The target is single-stranded DNA-binding protein, which coats and protects exposed DNA strands. The site of interest is a stretch of beta strands and adjoining loops, with a mix of aromatic, charged and small polar side chains.

Target sequence: MNDIKLLGRLTGNPELKQSASGRVYAWFTVAVPRQNNREEADFIRCVAFDKLAQAIAQHCGKGRQVLAHGRLQVSTSTDAATQQTRYHHTVVVSNTHFLHDPNRATAAA

The binder is a helical miniprotein of 72 residues that starts as: SMRRELLKRRIRELFARLVKAVIIKGKEDGKEYEYMVFYIMMEEKIEEAFKNGSEAEFESIIRQMENFLAQI

Co-folded model of the target and the binder:
């Protein structure tokens, strides 16, 4: 079983992109506060695809609170200078709940 | 410069095969997103390398795509 749940805030605006194959995707980072020091956070790299990527880019900006569900994927690369294997950890998000929007209160007047 | 152009041509060929493999094998294996993560990472790495990369970086990129294609 590989199941990840993240409750946190976006560190910046999602980067909506389109691959050469035509698939839409978005990179974003979620800051998750640590249990033993709420002033510290873990920064978790995430990716979403297709309609979910578009929804995240449309509804989320820096500071938006989200509950993201996904799975952890590990990929590798070889550093050309050192010939060492590097590990990259990414949460592939399959579902997102858009929580508190700090700007919504100003629109309600 | 001839070797640089040969390496670039090989990268383009492998990347075209990668695009096809991601579409076809991703669906067959139920691993669309796993294969797409590798694909978008390689696409971004190739784009940067073509701007200012060395031949060693080109060879590393080639090896990574060859290894991935051999596994799937």

Every structure and every effect on binding described here is a computer prediction, not a measurement. Each variant is made from, and compared with, the best binder so far, called the reference. At first that is the starting design, which has no reliably predicted position on the target.

Predicted binding by the Tyr33Gln, Glu34Leu and Met41Leu variant trails that of the reference. These edits to the binder's second helix remove an aromatic ring and a negative charge, and swap a flexible side chain for a branched one. Neither design docks convincingly, so contacts cannot explain the decline.

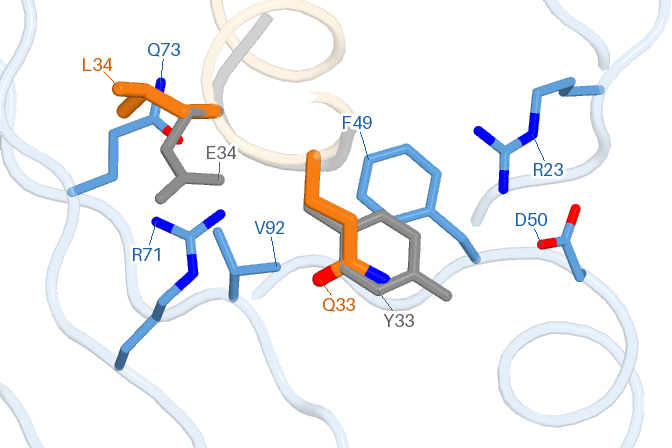
Tyr33Gln and Glu34Leu, with old side chains in gray, new ones in orange, and target residues including Arg23, Phe49 and Arg71 in blue. In every panel, a dashed line is a polar contact in that particular model; a bond that most other predictions lack is treated as absent in the text.

The Tyr33Phe and Glu43Leu variant is predicted to be a weaker binder than the reference. Losing a hydroxyl and a carboxylate makes the second helix greasier, but the binder's placement stays uncertain.

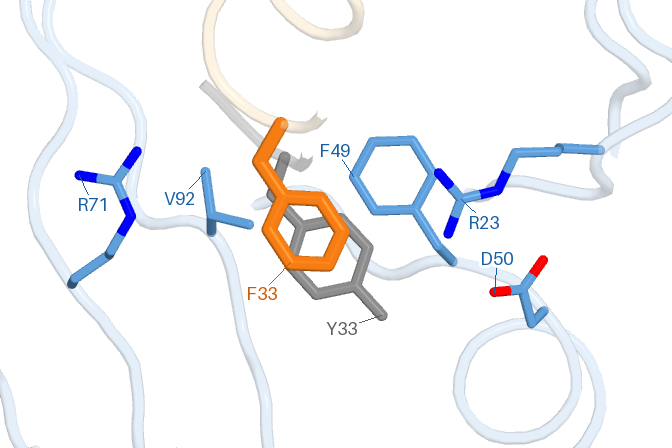
Tyr33Phe, shown with target Arg23, Phe49 and Asp50.

With Met36Gln and Ile40Met, the binder is expected to grip the target worse. Position 36 turns polar, and position 40, a helical turn away, becomes more flexible. No dependable pose emerges to show which change matters.

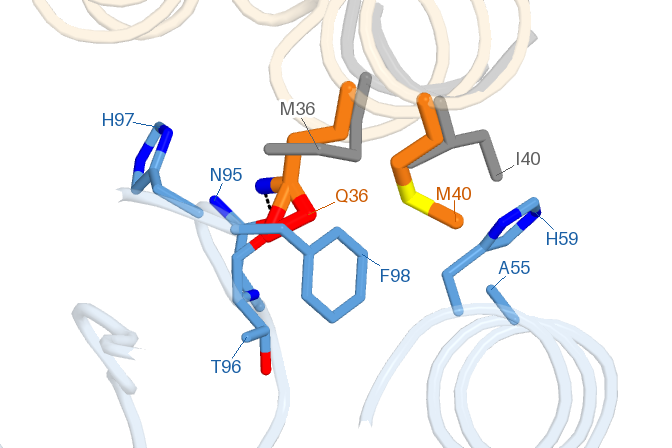
Ile40Met and Met36Gln with target His59, His97 and Phe98, the old binder laid onto the new pose.

After Tyr33Asp and Met41Thr, modelled binding remains comparable to the reference. Both side chains shrink, and one gains a negative charge. With the pose still unresolved, the edits could be individually neutral or could cancel out, and neither is kept.

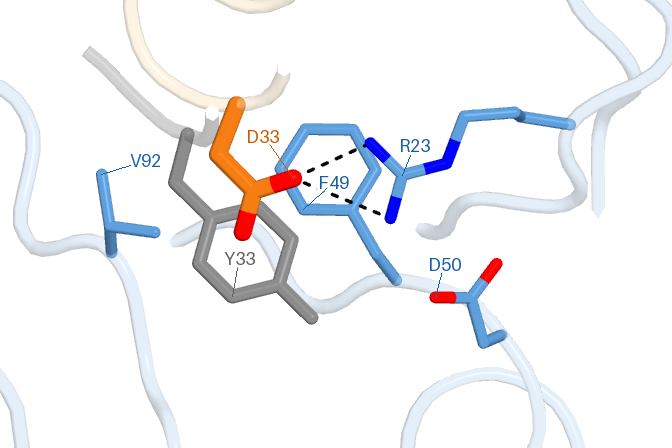
Tyr33Asp, shown with target Arg23, Phe49 and Asp50.

The combination of Ile40Phe, Lys45His and Ala56Val is computed to be unfavorable. It puts two rings on the second helix and a valine, a poorer helix former than alanine, on the third. There are no trustworthy contacts to single out a cause.

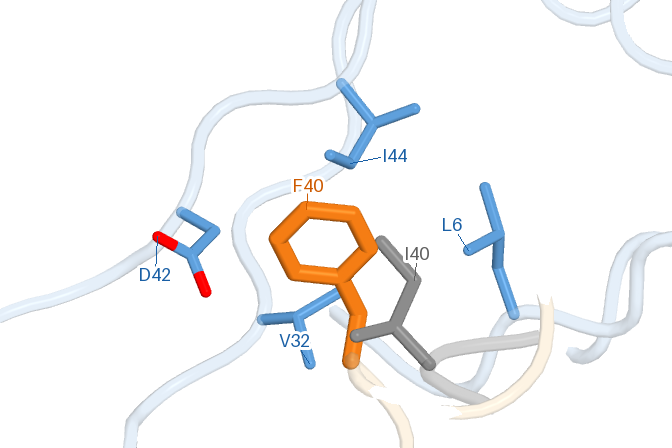
Ile40Phe with target Leu6, Val32 and Ile44, the old binder laid onto the new pose.

Modelling suggests that Glu34Ser with Ile40Val hinders recognition of the target. Both edits shorten a side chain, and the first also removes a charge. The binder still finds no definite place to sit.

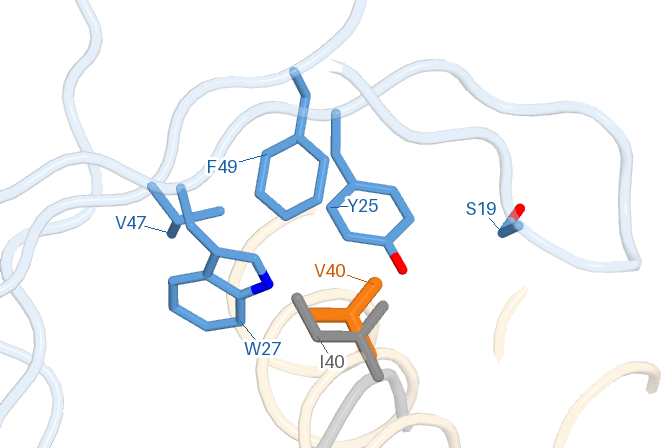
Ile40Val, shown with target Tyr25, Trp27 and Phe49.

Predicted binding by the Tyr33Ile and Glu34Trp variant falls short of the reference. Adjacent hydrophobic residues can make a sticky patch, but this pair produces no well-defined interface.

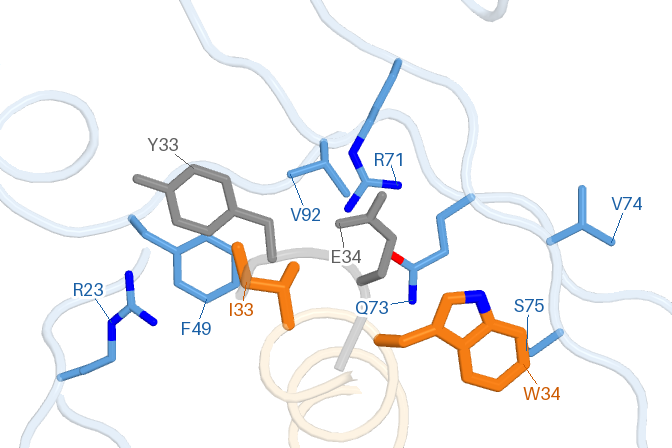
Tyr33Ile and Glu34Trp, shown with target Arg23, Phe49, Arg71 and Gln73.

The Tyr33Trp, Ile40Leu and Glu44Trp variant is modelled as a weaker binder than the reference. Two tryptophans offer plenty of surface to bury, while leucine moves the branch point at position 40. The docking remains too uncertain to interpret.

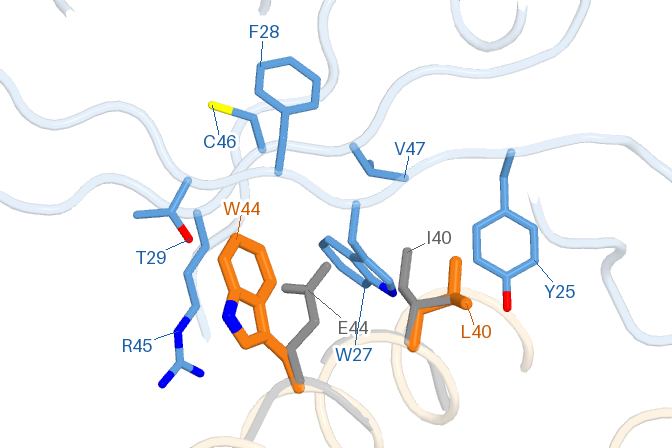
Ile40Leu and Glu44Trp with target Tyr25, Trp27 and Arg45, the old binder laid onto the new pose.

With Glu34Gly and Glu43Asp, the binder's predicted grip loosens. Glycine and aspartate both favor a helix less than glutamate does, which may contribute, though there is no reliable complex to check this against.

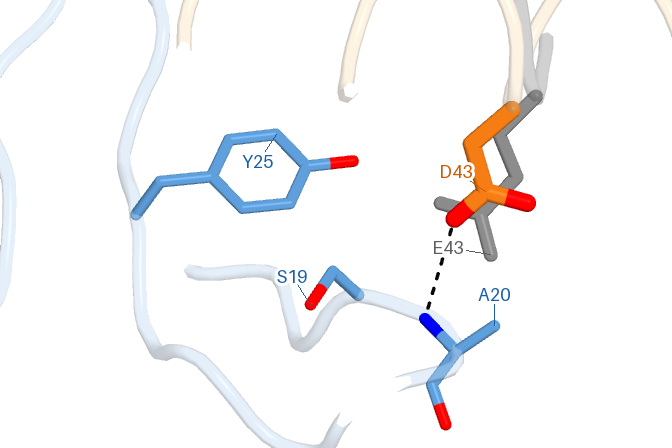
Glu43Asp, shown with target Ser19, Ala20 and Tyr25.

Computed binding deteriorates after Glu34Lys, Ile40Val and Glu57Arg. Two charge reversals make the binder more positive, which might suit a site bearing several arginines poorly. The pose is again unsettled, and the starting design remains the reference.

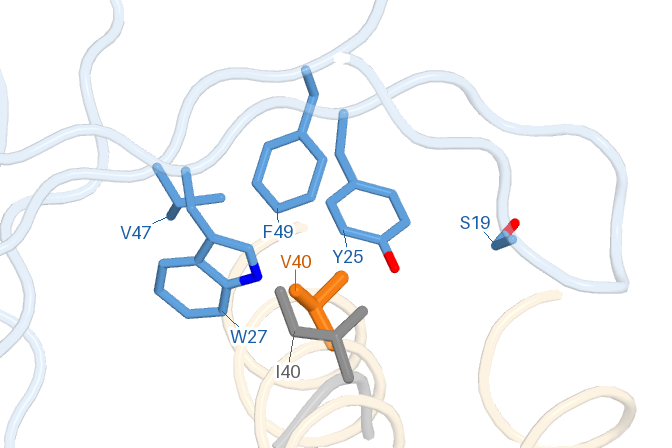
Ile40Val, shown with target Tyr25, Trp27, Val47 and Phe49.

Together, Tyr33Asp, Tyr39Gln and Arg63Leu are predicted to be highly favorable, and the binder now takes up a well-defined position. Its Asp33 forms a salt bridge with target Arg23 and rests against target Phe49. Its Gln39 only grazes target Ser19, Ala20 and Ser21, and its Leu63 makes no consistent contact.

Unedited residues on the second helix supply much of the interface. Binder Ile40 nestles against the target's aromatic Tyr25, Trp27 and Phe49, while binder Glu34 and Glu44 pair with target Arg71 and Lys17, respectively. The result is a hydrophobic center flanked by complementary charges.

It is tempting to credit the Asp33 salt bridge, but Tyr33Asp brought no gain earlier alongside Met41Thr. That partner edit may have masked a benefit, or removing the binder's bulky Tyr39 or positive Arg63 may matter here. All three edits carry forward into the new reference.

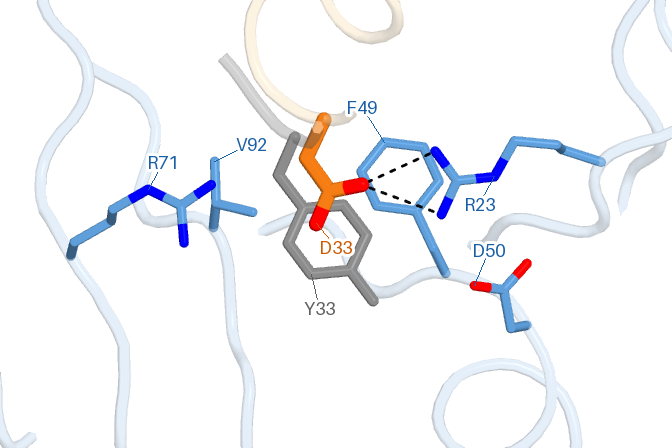
Tyr33Asp, shown with target Arg23, Phe49, Asp50 and Arg71.

Modelling suggests that Val37Asn, Ile40Tyr and Glu43His severely hinder recognition. In the reference, binder Val37 lies against target Phe49 and Gln73, and binder Ile40 meets the aromatic patch. Binder Glu43 leans on target Ser19 and Ala20, hydrogen bonding to the latter's backbone. The variant loses its defined pose altogether. A polar asparagine and a larger tyrosine plausibly spoil the hydrophobic center, but their effects cannot be separated from the histidine's.

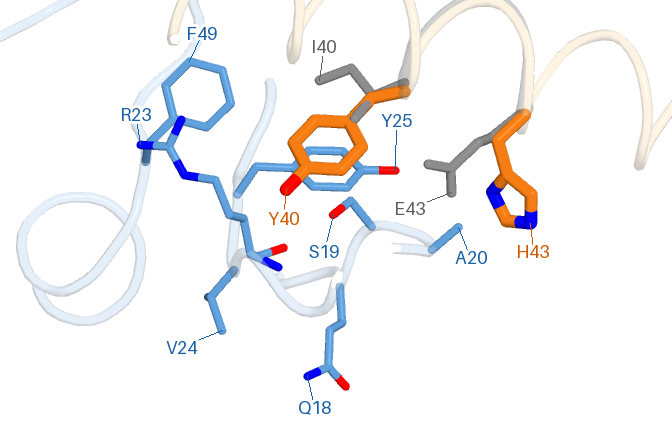
Glu43His and Ile40Tyr with target Ser19, Ala20, Tyr25 and Phe49, the variant laid onto the earlier design's pose.

Predicted binding by the Glu34Pro, Ile40Val and Glu44Lys variant trails the reference by a wide margin. Binder Pro34 keeps a backbone hydrogen bond to target Gln73 but gives up the salt bridge to target Arg71. Binder Lys44 merely rests on target Trp27, where glutamate paired with target Lys17 and hydrogen bonded to target Tyr25 and Trp27. The valine touches the same three rings as isoleucine did.

New contacts appear elsewhere: binder Glu47 pairs with target Lys17, and binder Val19 and Val37 reach target Ala20 and Val92. They do not make up the difference. The lost glutamates are a likely cause, though proline may also strain the helix.

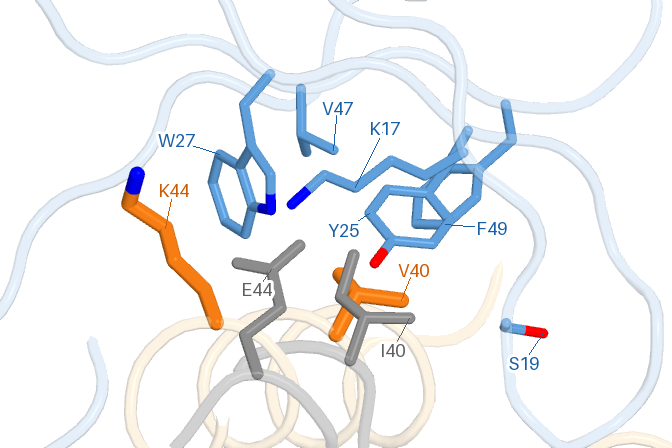
Ile40Val and Glu44Lys, shown with target Lys17, Tyr25, Trp27 and Phe49.

The Glu34Lys and Glu44Trp variant is predicted to be a far weaker binder than the reference. Binder Lys34 retains the packing and backbone hydrogen bond with target Gln73, but cannot form a salt bridge with the positive target Arg71. Binder Trp44 finds no lasting contact despite the rings nearby, so the links to target Lys17, Tyr25 and Trp27 go too. Only the two glutamates change here, which indicates that at least one of them matters a great deal.

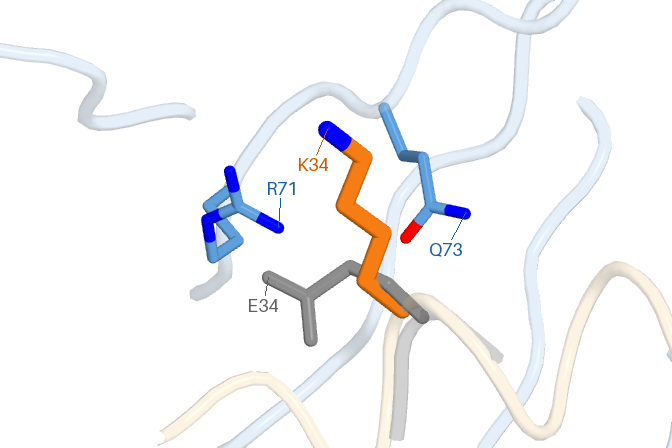
Glu34Lys, shown with target Arg71 and Gln73.

With Asp33Leu, Glu34Arg and Glu43Gln, the binder is expected to hold the target less well. The leucine still touches target Phe49, but the salt bridge to target Arg23 disappears, as does binder Met36's contact with that arginine. Binder Arg34 keeps its hold on target Gln73 and adds a hydrogen bond to the backbone of target Val74, yet places a positive charge beside target Arg71. Binder Gln43 hydrogen bonds to the target backbone at Gln18 and Ala20. The extra hydrogen bonds seem a poor trade for charge pairing.

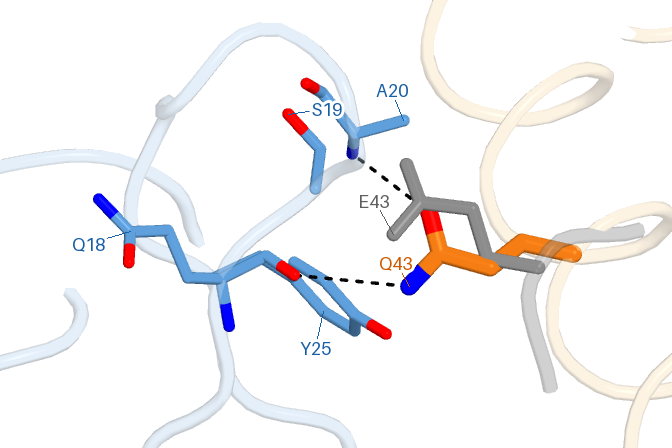
Glu43Gln, shown with target Gln18, Ser19 and Ala20.

After Gln39Met and Gln64Asn, modelled binding improves. Binder Met39 settles against target Ser21, which glutamine only brushed. On the third helix, where Gln64 had no persistent partner, the shorter Asn64 touches target Ser77 and hydrogen bonds to the backbone of target Thr78.

Other binder residues join in: Val19 meets target Ala20, Leu63 meets target Thr78, and Ser60 hydrogen bonds to the backbone of target Ala80. A closer fit at the edges of the site may explain the gain, though neither edit is tested alone. Both are kept, and this variant becomes the reference.

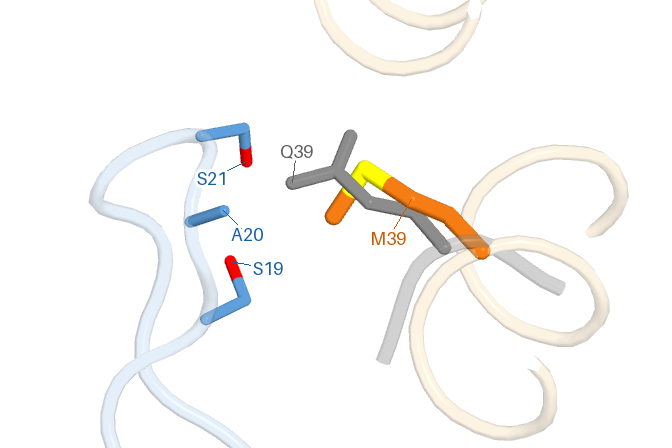
Gln39Met, shown with target Ser19, Ala20 and Ser21.

The pairing of Ile40Met and Ser60His is computed to be strongly unfavorable. The isoleucine sat on the target's aromatic patch and the serine bonded to the backbone of target Ala80; without them, the binder can no longer be placed with confidence. Flexible methionine may fit the rings less snugly, or histidine may be too large for the serine's spot. Neither edit is kept.

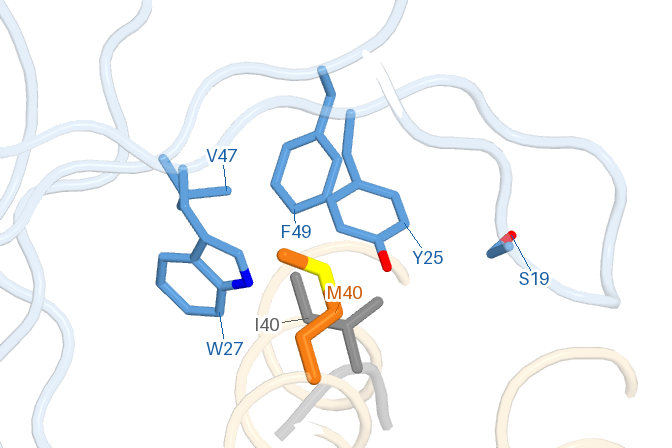
Ile40Met, shown with target Tyr25, Trp27 and Phe49.

The best design overall carries Tyr33Asp, Tyr39Met (by way of glutamine), Arg63Leu and Gln64Asn, and is predicted to bind far better than the start.

Its sequence is: SMRRELLKRRIRELFARLVKAVIIKGKEDGKEDEYMVFMIMMEEKIEEAFKNGSEAEFESIILNMENFLAQI

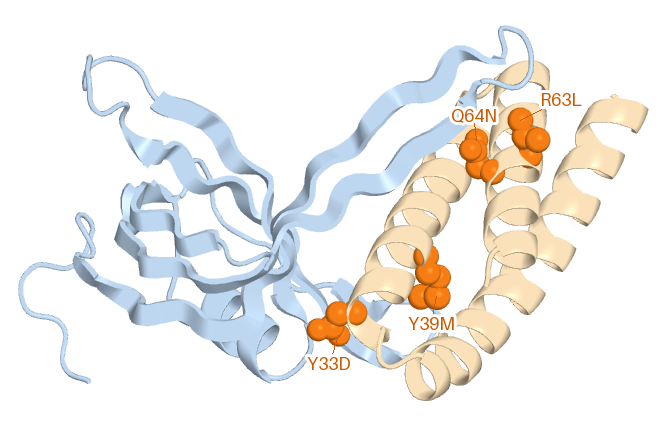
The whole final complex, with the target in pale blue, the binder in pale orange, and side chains that differ from the start as orange spheres.

For this target, the predictions favor a helix with a hydrophobic middle and acidic flanks. Binder Met36, Val37, Ile40 and Met41 together cover the target's Tyr25, Trp27, Phe49 and His88. Isoleucine looks the safest choice at position 40: every variant replacing it fares worse, although each also carries other edits. Around this center, binder Asp33, Glu34 and Glu44 meet target Arg23, Arg71 and Lys17, respectively, and the modelled complex tolerates Asp33 lying near the target's negative Asp50.

At the edges, the predictions favor close packing and hydrogen bonds to the target's backbone. The binder's nonpolar Phe15, Val19, Ile23 and Met39 gather around target Ala20 and Ser21, with binder Glu43 bonding to that loop. On the third helix, small polar Ser60 and Asn64 and nonpolar Leu63 engage the target from Ser77 to Ala80. The changes to avoid, judging from edits made in combination, are positive or bulky aromatic residues in place of the binder's Glu34 and Glu44, and polar or oversized side chains in the hydrophobic center.